Scientist: The target is large ribosomal subunit protein uL24 from Bacillota: MKIKRDDTVIVISGDDKGTKGKVIATSPEENKVIVSGVHVVNKHTKARKEGDQAGIIKVEGAIYADKVLLYCDNCKKGVRTAYSIENGKKTRVCAKCRKKI

The starting design is a 94-residue minibinder: GKWPPSSENPEIREKFRERAEEIREIARKKGISPEELLREFVNDPEVPPVEIMILGLYFAEAMPEELREKIIKAIEENADDPQKVRDAIKRILQ

Modelled complex:
Amino acid sequence: MKIKRDDTVIVISGDDKGTKGKVIATSPEENKVIVSGVHVVNKHTKARKEGDQAGIIKVEGAIYADKVLLYCDNCKKGVRTAYSIENGKKTRVCAKCRKKI
Amino acid sequence: GKWPPSSENPEIREKFRERAEEIREIARKKGISPEELLREFVNDPEVPPVEIMILGLYFAEAMPEELREKIIKAIEENADDPQKVRDAIKRILQ
Repeated sequence: MKIKRDDTVIVISGDDKGTKGKVIATSPEENKVIVSGVHVVNKHTKARKEGDQAGIIKVEGAIYADKVLLYCDNCKKGVRTAYSIENGKKTRVCAKCRKKI
Repeated sequence: GKWPPSSENPEIREKFRERAEEIREIARKKGISPEELLREFVNDPEVPPVEIMILGLYFAEAMPEELREKIIKAIEENADDPQKVRDAIKRILQ
């Protein structure tokens, strides 16, 4: 999986299309990612006794990695990735502007 | 990357802060601590382990520093295996 934790991505399909967010976690075996602010579901707290008010806590669900692209801050859009070799090191870069991402 | 993911991004830090305030308010209204509230989710078998991991990140921001550090460390050490994260958080909160 080329998407890593802490990457900034943009959703390119589905209900959250156009949403930009930071990758909180990945699940390489499922080819899924968890992106902050994307696929947010409501978790209801349990009533502990009669008359107790239930609360709602929001949490992100996982989405397939093919639903996102890496976001390039310089280009202001989702981009394809490429690699650059600098000082013998392979570095991931934006395919369009060649800046490190 | 570093944990929690919000540490260097102002927009993400604000989101974590906002969620933490909501968690504290919910816990206060129920008359329990944020850690007691997280324990309810951790012990609920219908909550998927990946959701427990993300809940742990948000709840940690609502907790005292010592407990926050334990939860973040458990998540960081087991990030590839959400079930291990769930088990570790369960032990911390028992």

How does it sit on the target?

Colleague: All structures and outcomes here are computed, not measured, with each substitution judged from a predicted interface. The binder's N-terminal loop lies over target R5 and I24. From helix 1, R19 and K30 form salt bridges with target E60 and D52. F41 in helix 2 rests against target K43, T45 and I57. Helix 3 covers target I24, I34 and V59, with its E51 pairing with target K43 and its Y58 hydrogen-bonding to target E60.

Scientist: What does the first step do, P5V+R19L in the binder's N-terminal loop and helix 1?

Colleague: The calculation strongly disfavors it. V5 loses proline's contact with target I24. L19 only grazes target K58, giving up arginine's hydrogen bond to that backbone and its salt bridge with target E60. Leucine can supply neither polar interaction, though either substitution could be responsible.

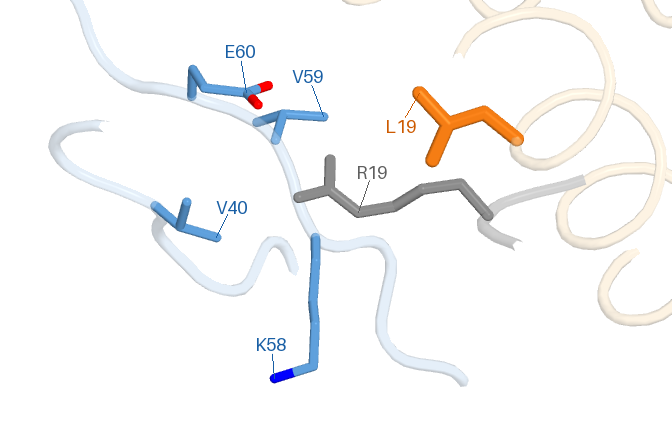
R19L beside target K58 and E60, with the old side chain gray, the new one orange and target residues blue. In every panel, a dashed line is a polar contact in that particular model; some don't hold up in repeat predictions, and the text doesn't count them.

Scientist: And E40D+Y58Q, in helices 2 and 3?

Colleague: This pair is strongly favored and becomes the best design so far. E40 only brushes target K46 and R48, whereas the shorter D40 lies against the lysine and forms a salt bridge with the arginine. Q58 trades tyrosine's contacts with target E60 for a hydrogen bond to the backbone of target K58. Binder W3 also moves from target R5 onto T26 and S27. The credit cannot be divided between the substitutions.

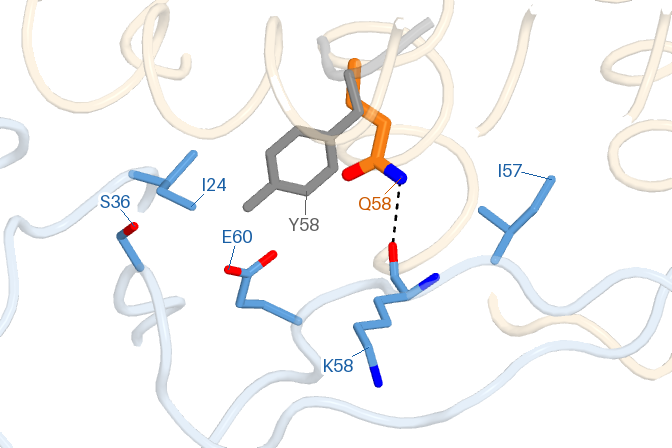
Y58Q with target I57, K58 and E60.

Scientist: Building on that, what about I12E in helix 1?

Colleague: It is disfavored. I12 sits against target K22 and I24, while E12 hardly reaches target S36. The pose shifts, and binder W3 leaves target A25, T26 and S27. A charged group probably suits the nonpolar surface of target I24 poorly, even with a lysine nearby.

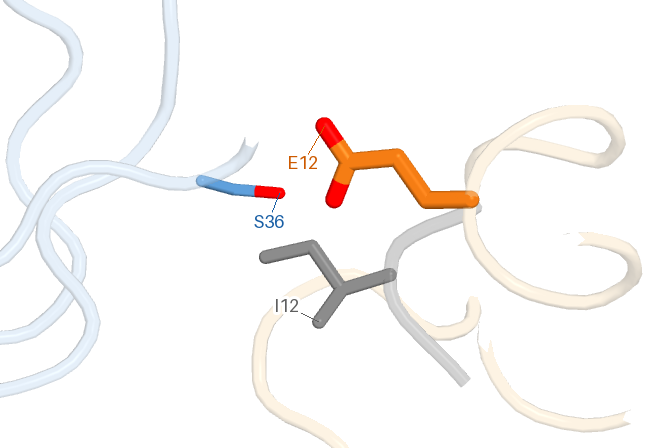
I12E near target S36, with the old binder laid onto the new pose.

Scientist: How does S6Q+R19Y fare, in the loop and helix 1?

Colleague: The calculation is strongly against it. S6 hydrogen-bonds to target D6 and pairs backbone to backbone with target I24, but Q6 holds no lasting contact. Y19 replaces the salt bridge to target E60 with a hydrogen bond, and the binder shifts. A small side chain at position 6 may let the loop lie close, though this step does not isolate it.

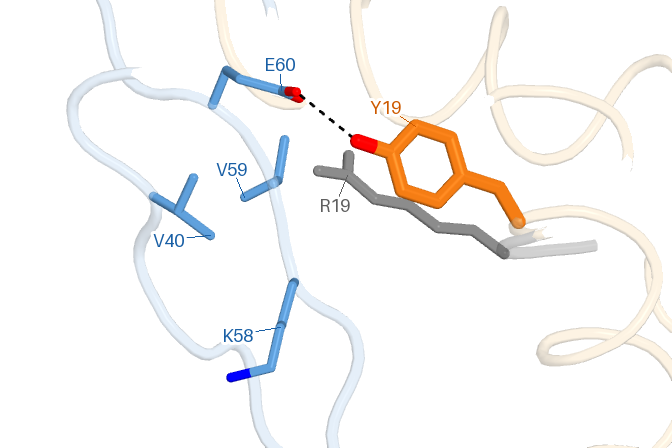
R19Y with target K58, V59 and E60.

Scientist: What about F16L+I54R, in helices 1 and 3?

Colleague: That is heavily disfavored. L16 loses phenylalanine's light touch on target I24 and E60. R54 gains a salt bridge with target E60 but leaves target I24, and the pose changes, displacing binder W3. Both substitutions withdraw from target I24, which suggests that nonpolar cover there matters more than an added charge pair.

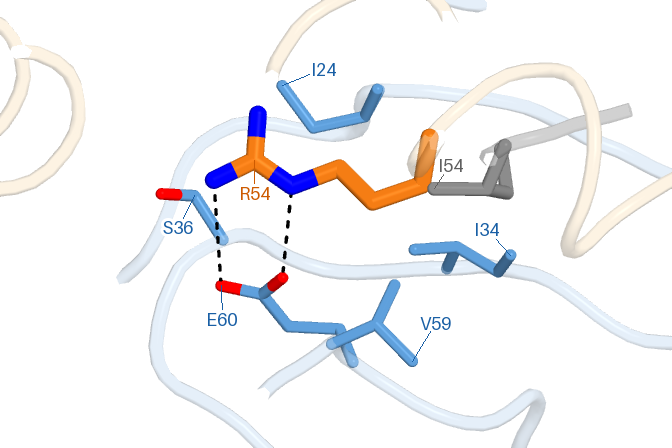
I54R among target I24, I34, V59 and E60.

Scientist: And I26L+Q58Y, which alters helix 1 and restores the tyrosine?

Colleague: It is disfavored by a wide margin. L26 keeps target G55 and adds I57. Y58 returns to target E60, losing the hydrogen bond to the target K58 backbone. The binder shifts, and its W3 slips off target T26 and S27. This hints that glutamine helps at position 58, but the leucine may share the blame.

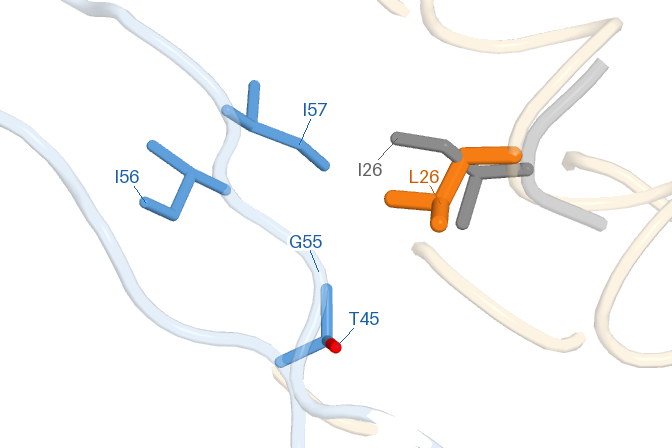
I26L with target T45, G55 and I57.

Scientist: What does E51L do alone, in helix 3?

Colleague: The calculation strongly disfavors it. Leucine still touches target K43 and V59 but cannot form glutamate's salt bridge with that lysine. Farther away, binder W3 loses target T26 and S27, and binder P5 loses its backbone hydrogen bond to target R5. The cost could lie in the missing charge or in the loosened loop.

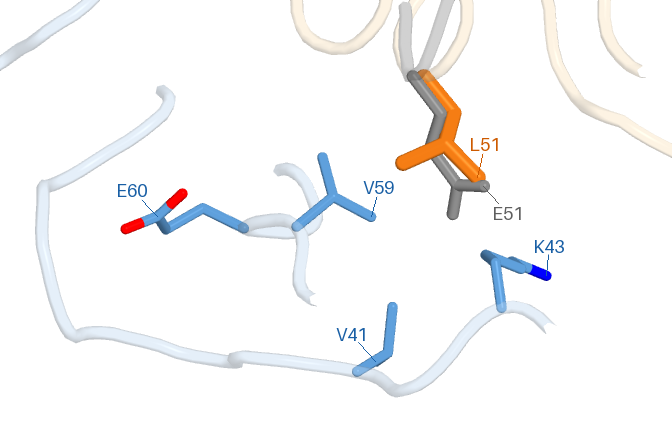
E51L beside target K43 and V59.

Scientist: How about P4E, in the N-terminal loop?

Colleague: It is favored, and joins E40D+Y58Q in the best design so far. P4 only skims target R5. E4 pairs backbone to backbone with target T26, makes another hydrogen bond to it and rests on target P28. Binder G1 and K2 gain backbone hydrogen bonds to target E30 and S27. Proline lacks a backbone NH, so replacing it plausibly lets the loop pair with the target's strand.

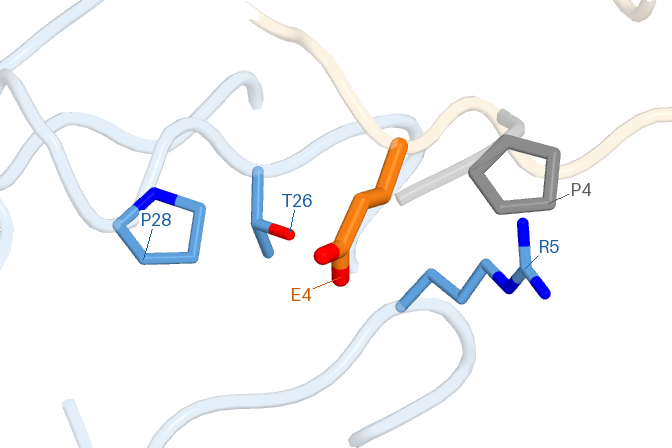
P4E with target R5, T26 and P28.

Scientist: From there, what does K2R+E4H do in the same loop?

Colleague: The calculation has no real preference, so it is not kept. R2 retains the backbone hydrogen bond to target S27 and adds one to target E29. H4 loses glutamate's extra hydrogen bond to target T26 but preserves the backbone pairing, which suggests that the main chain matters most here.

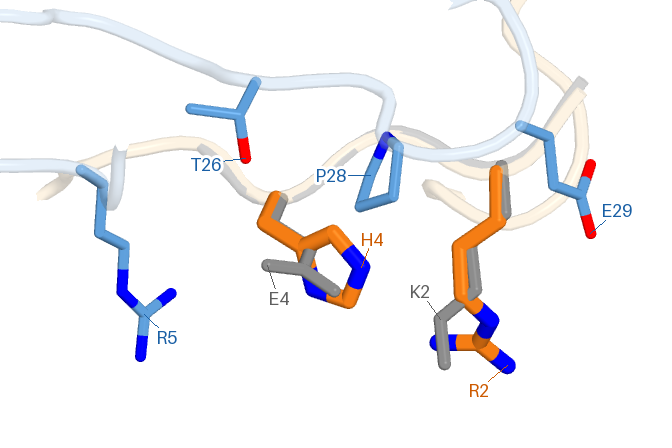
E4H and K2R with target T26, P28 and E29.

Scientist: And I26E+K30R, both in helix 1?

Colleague: It comes out about level. Position 26 moves from target G55 to I57. R30 keeps lysine's hydrogen bonds to target T45 and the backbones of target K46 and Q53, but loses the salt bridge with target D52. That bridge may be dispensable, or its loss may be offset.

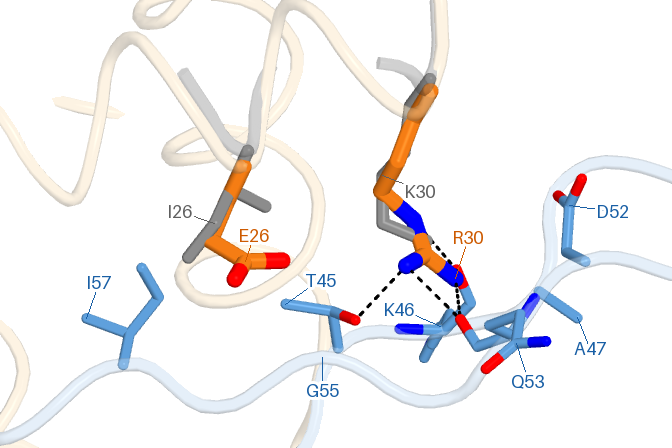
K30R and I26E with target T45, D52, G55 and I57.

Scientist: What happens with W3M+L37T, in the loop and helix 2?

Colleague: It is strongly disfavored. W3 nestles among target A25, T26, S27, K32, V33, I34 and A62, whereas M3 finds no stable partner. The backbone hydrogen bonds from binder G1, K2 and E4 go too. T37 touches target T45 just as leucine does, so losing the broad aromatic ring is the likelier cause.

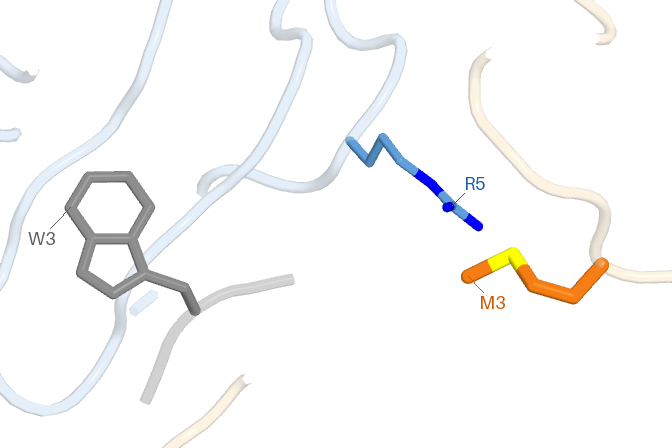
W3M near target R5, with the old binder laid onto the new pose.

Scientist: What about E4D+R19Y?

Colleague: The result is essentially unchanged. D4 keeps the backbone pairing with target T26 and exchanges contact with target P28 for a salt bridge with target R5. Y19 gives up target K58 and the salt bridge with target E60, but lies against that glutamate and hydrogen-bonds to it. Tyrosine's tolerance here points toward S6Q in the earlier pair, although the surrounding sequence differs.

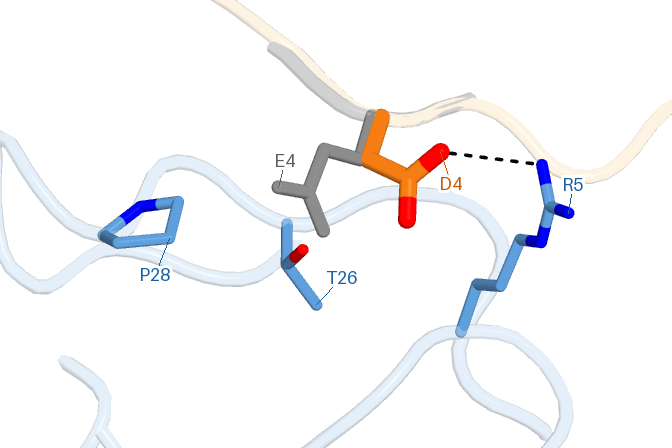
E4D with target R5, T26 and P28.

Scientist: And E36S, in helix 2?

Colleague: It is neither favored nor disfavored. Both residues hydrogen-bond to target R48 through their own backbone, so the side chain seems to matter little.

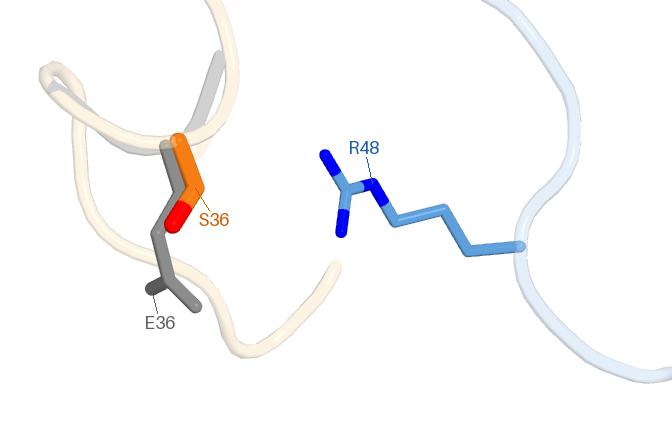
E36S beside target R48.

Scientist: How does K15A fare, in helix 1?

Colleague: It makes little difference. In the best design so far, K15 only brushes target S36, and alanine does likewise. Binder E51 loses contact with target V59 at no evident cost.

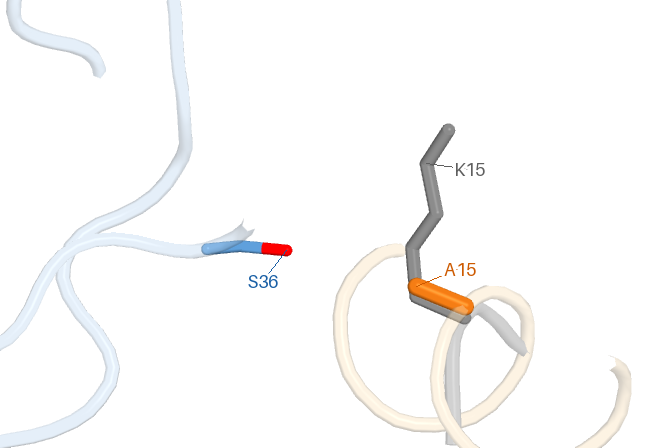
K15A near target S36.

Scientist: What does K2E+E51F do?

Colleague: The calculation rates it about the same. E2 keeps the backbone hydrogen bond to target S27 and adds one to target E29, though it brings like charges together. F51 loses the salt bridge but spreads across target V41, K43, V59 and G61, and that wider packing may compensate.

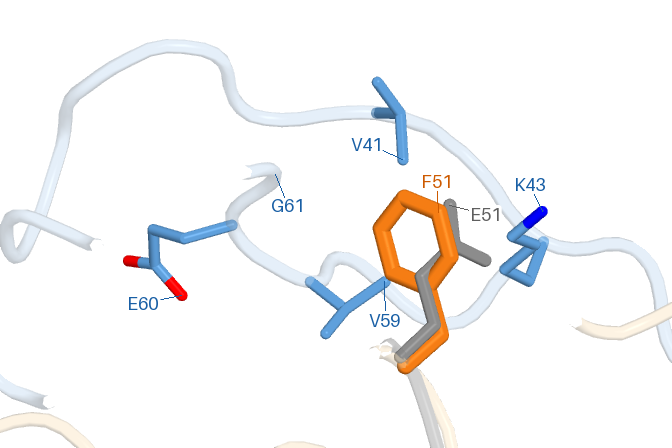
E51F among target V41, K43, V59 and G61.

Scientist: And L37M+E51A, in helices 2 and 3?

Colleague: This is also roughly neutral. M37 moves from target T45 to I57. A51 loses target K43 and scarcely meets target V59, so neither the salt bridge nor bulk looks essential here. The local contacts do not explain why E51L fares so poorly. That step lacks P4E, so perhaps its loop is more easily dislodged.

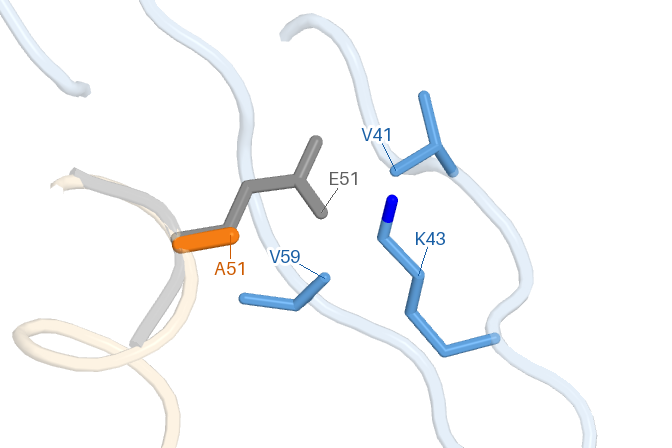
E51A with target V41, K43 and V59.

Scientist: What about E11S, in helix 1?

Colleague: The calculation is indifferent. Serine lies against target K22 as glutamate does, so that contact appears not to need a negative charge.

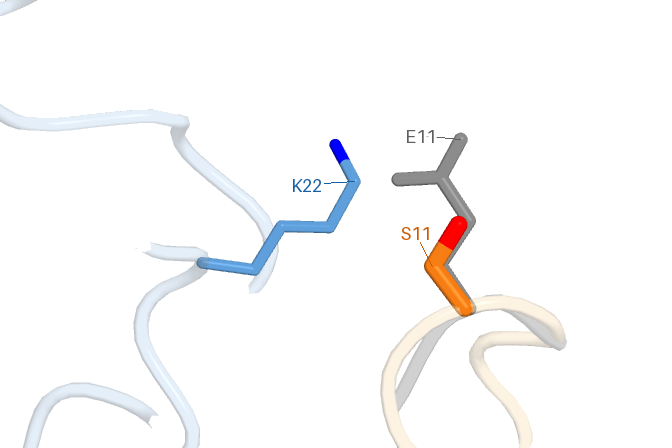
E11S beside target K22.

Scientist: And E11D at the same position?

Colleague: It is about even as well. D11 keeps the contact with target K22 and adds a salt bridge. Such pairs can yield little when water competes for both charges, which may apply here.

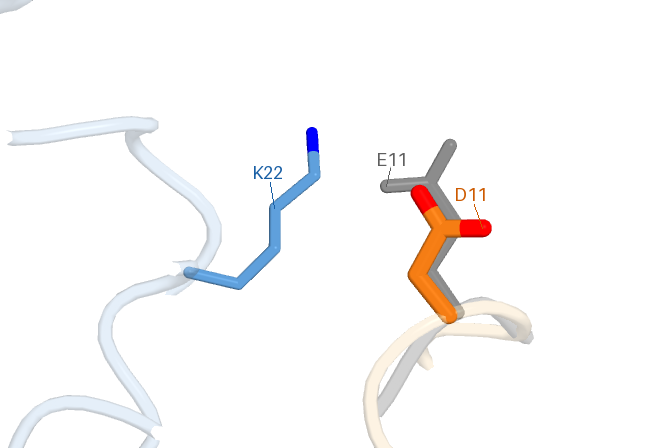
E11D beside target K22.

Scientist: Which design is best overall?

Colleague: The one carrying P4E+E40D+Y58Q, which is strongly favored over the start and has a confidently predicted interface: GKWEPSSENPEIREKFRERAEEIREIARKKGISPEELLRDFVNDPEVPPVEIMILGLQFAEAMPEELREKIIKAIEENADDPQKVRDAIKRILQ

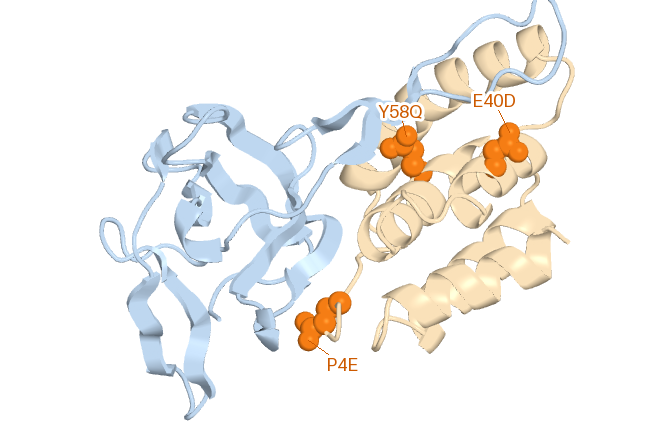
The final complex, with the target pale blue, the binder pale orange and the side chains of P4E+E40D+Y58Q as orange spheres.

Scientist: So what does this target want from a binder?

Colleague: The predictions favor an N-terminal loop lying along target I24 to S27. Binder W3 appears to anchor it with a large aromatic ring, alongside a small polar S6. Position 4 benefits from a backbone free to pair with target T26, which glutamate, histidine and aspartate all provide.

They also favor nonpolar cover for the target's strands, with binder I12 and F16 on target I24, and binder I54 on target I34 and V59. Binder F41, L55 and F59 extend that cover but are never varied. Around it, binder D40 and Q58 are favored together, reaching target R48 and the target K58 backbone. Binder positions 19 and 30 accept alternatives that still hydrogen-bond, and positions 2, 11, 15 and 36 look permissive.

The predictions argue against proline at binder position 4, glutamate at 12 and leucine at 51, although 51 tolerates other side chains once P4E is present. Above all, they disfavor changes that pull W3 and its loop away from target T26 and S27, even when new contacts appear elsewhere.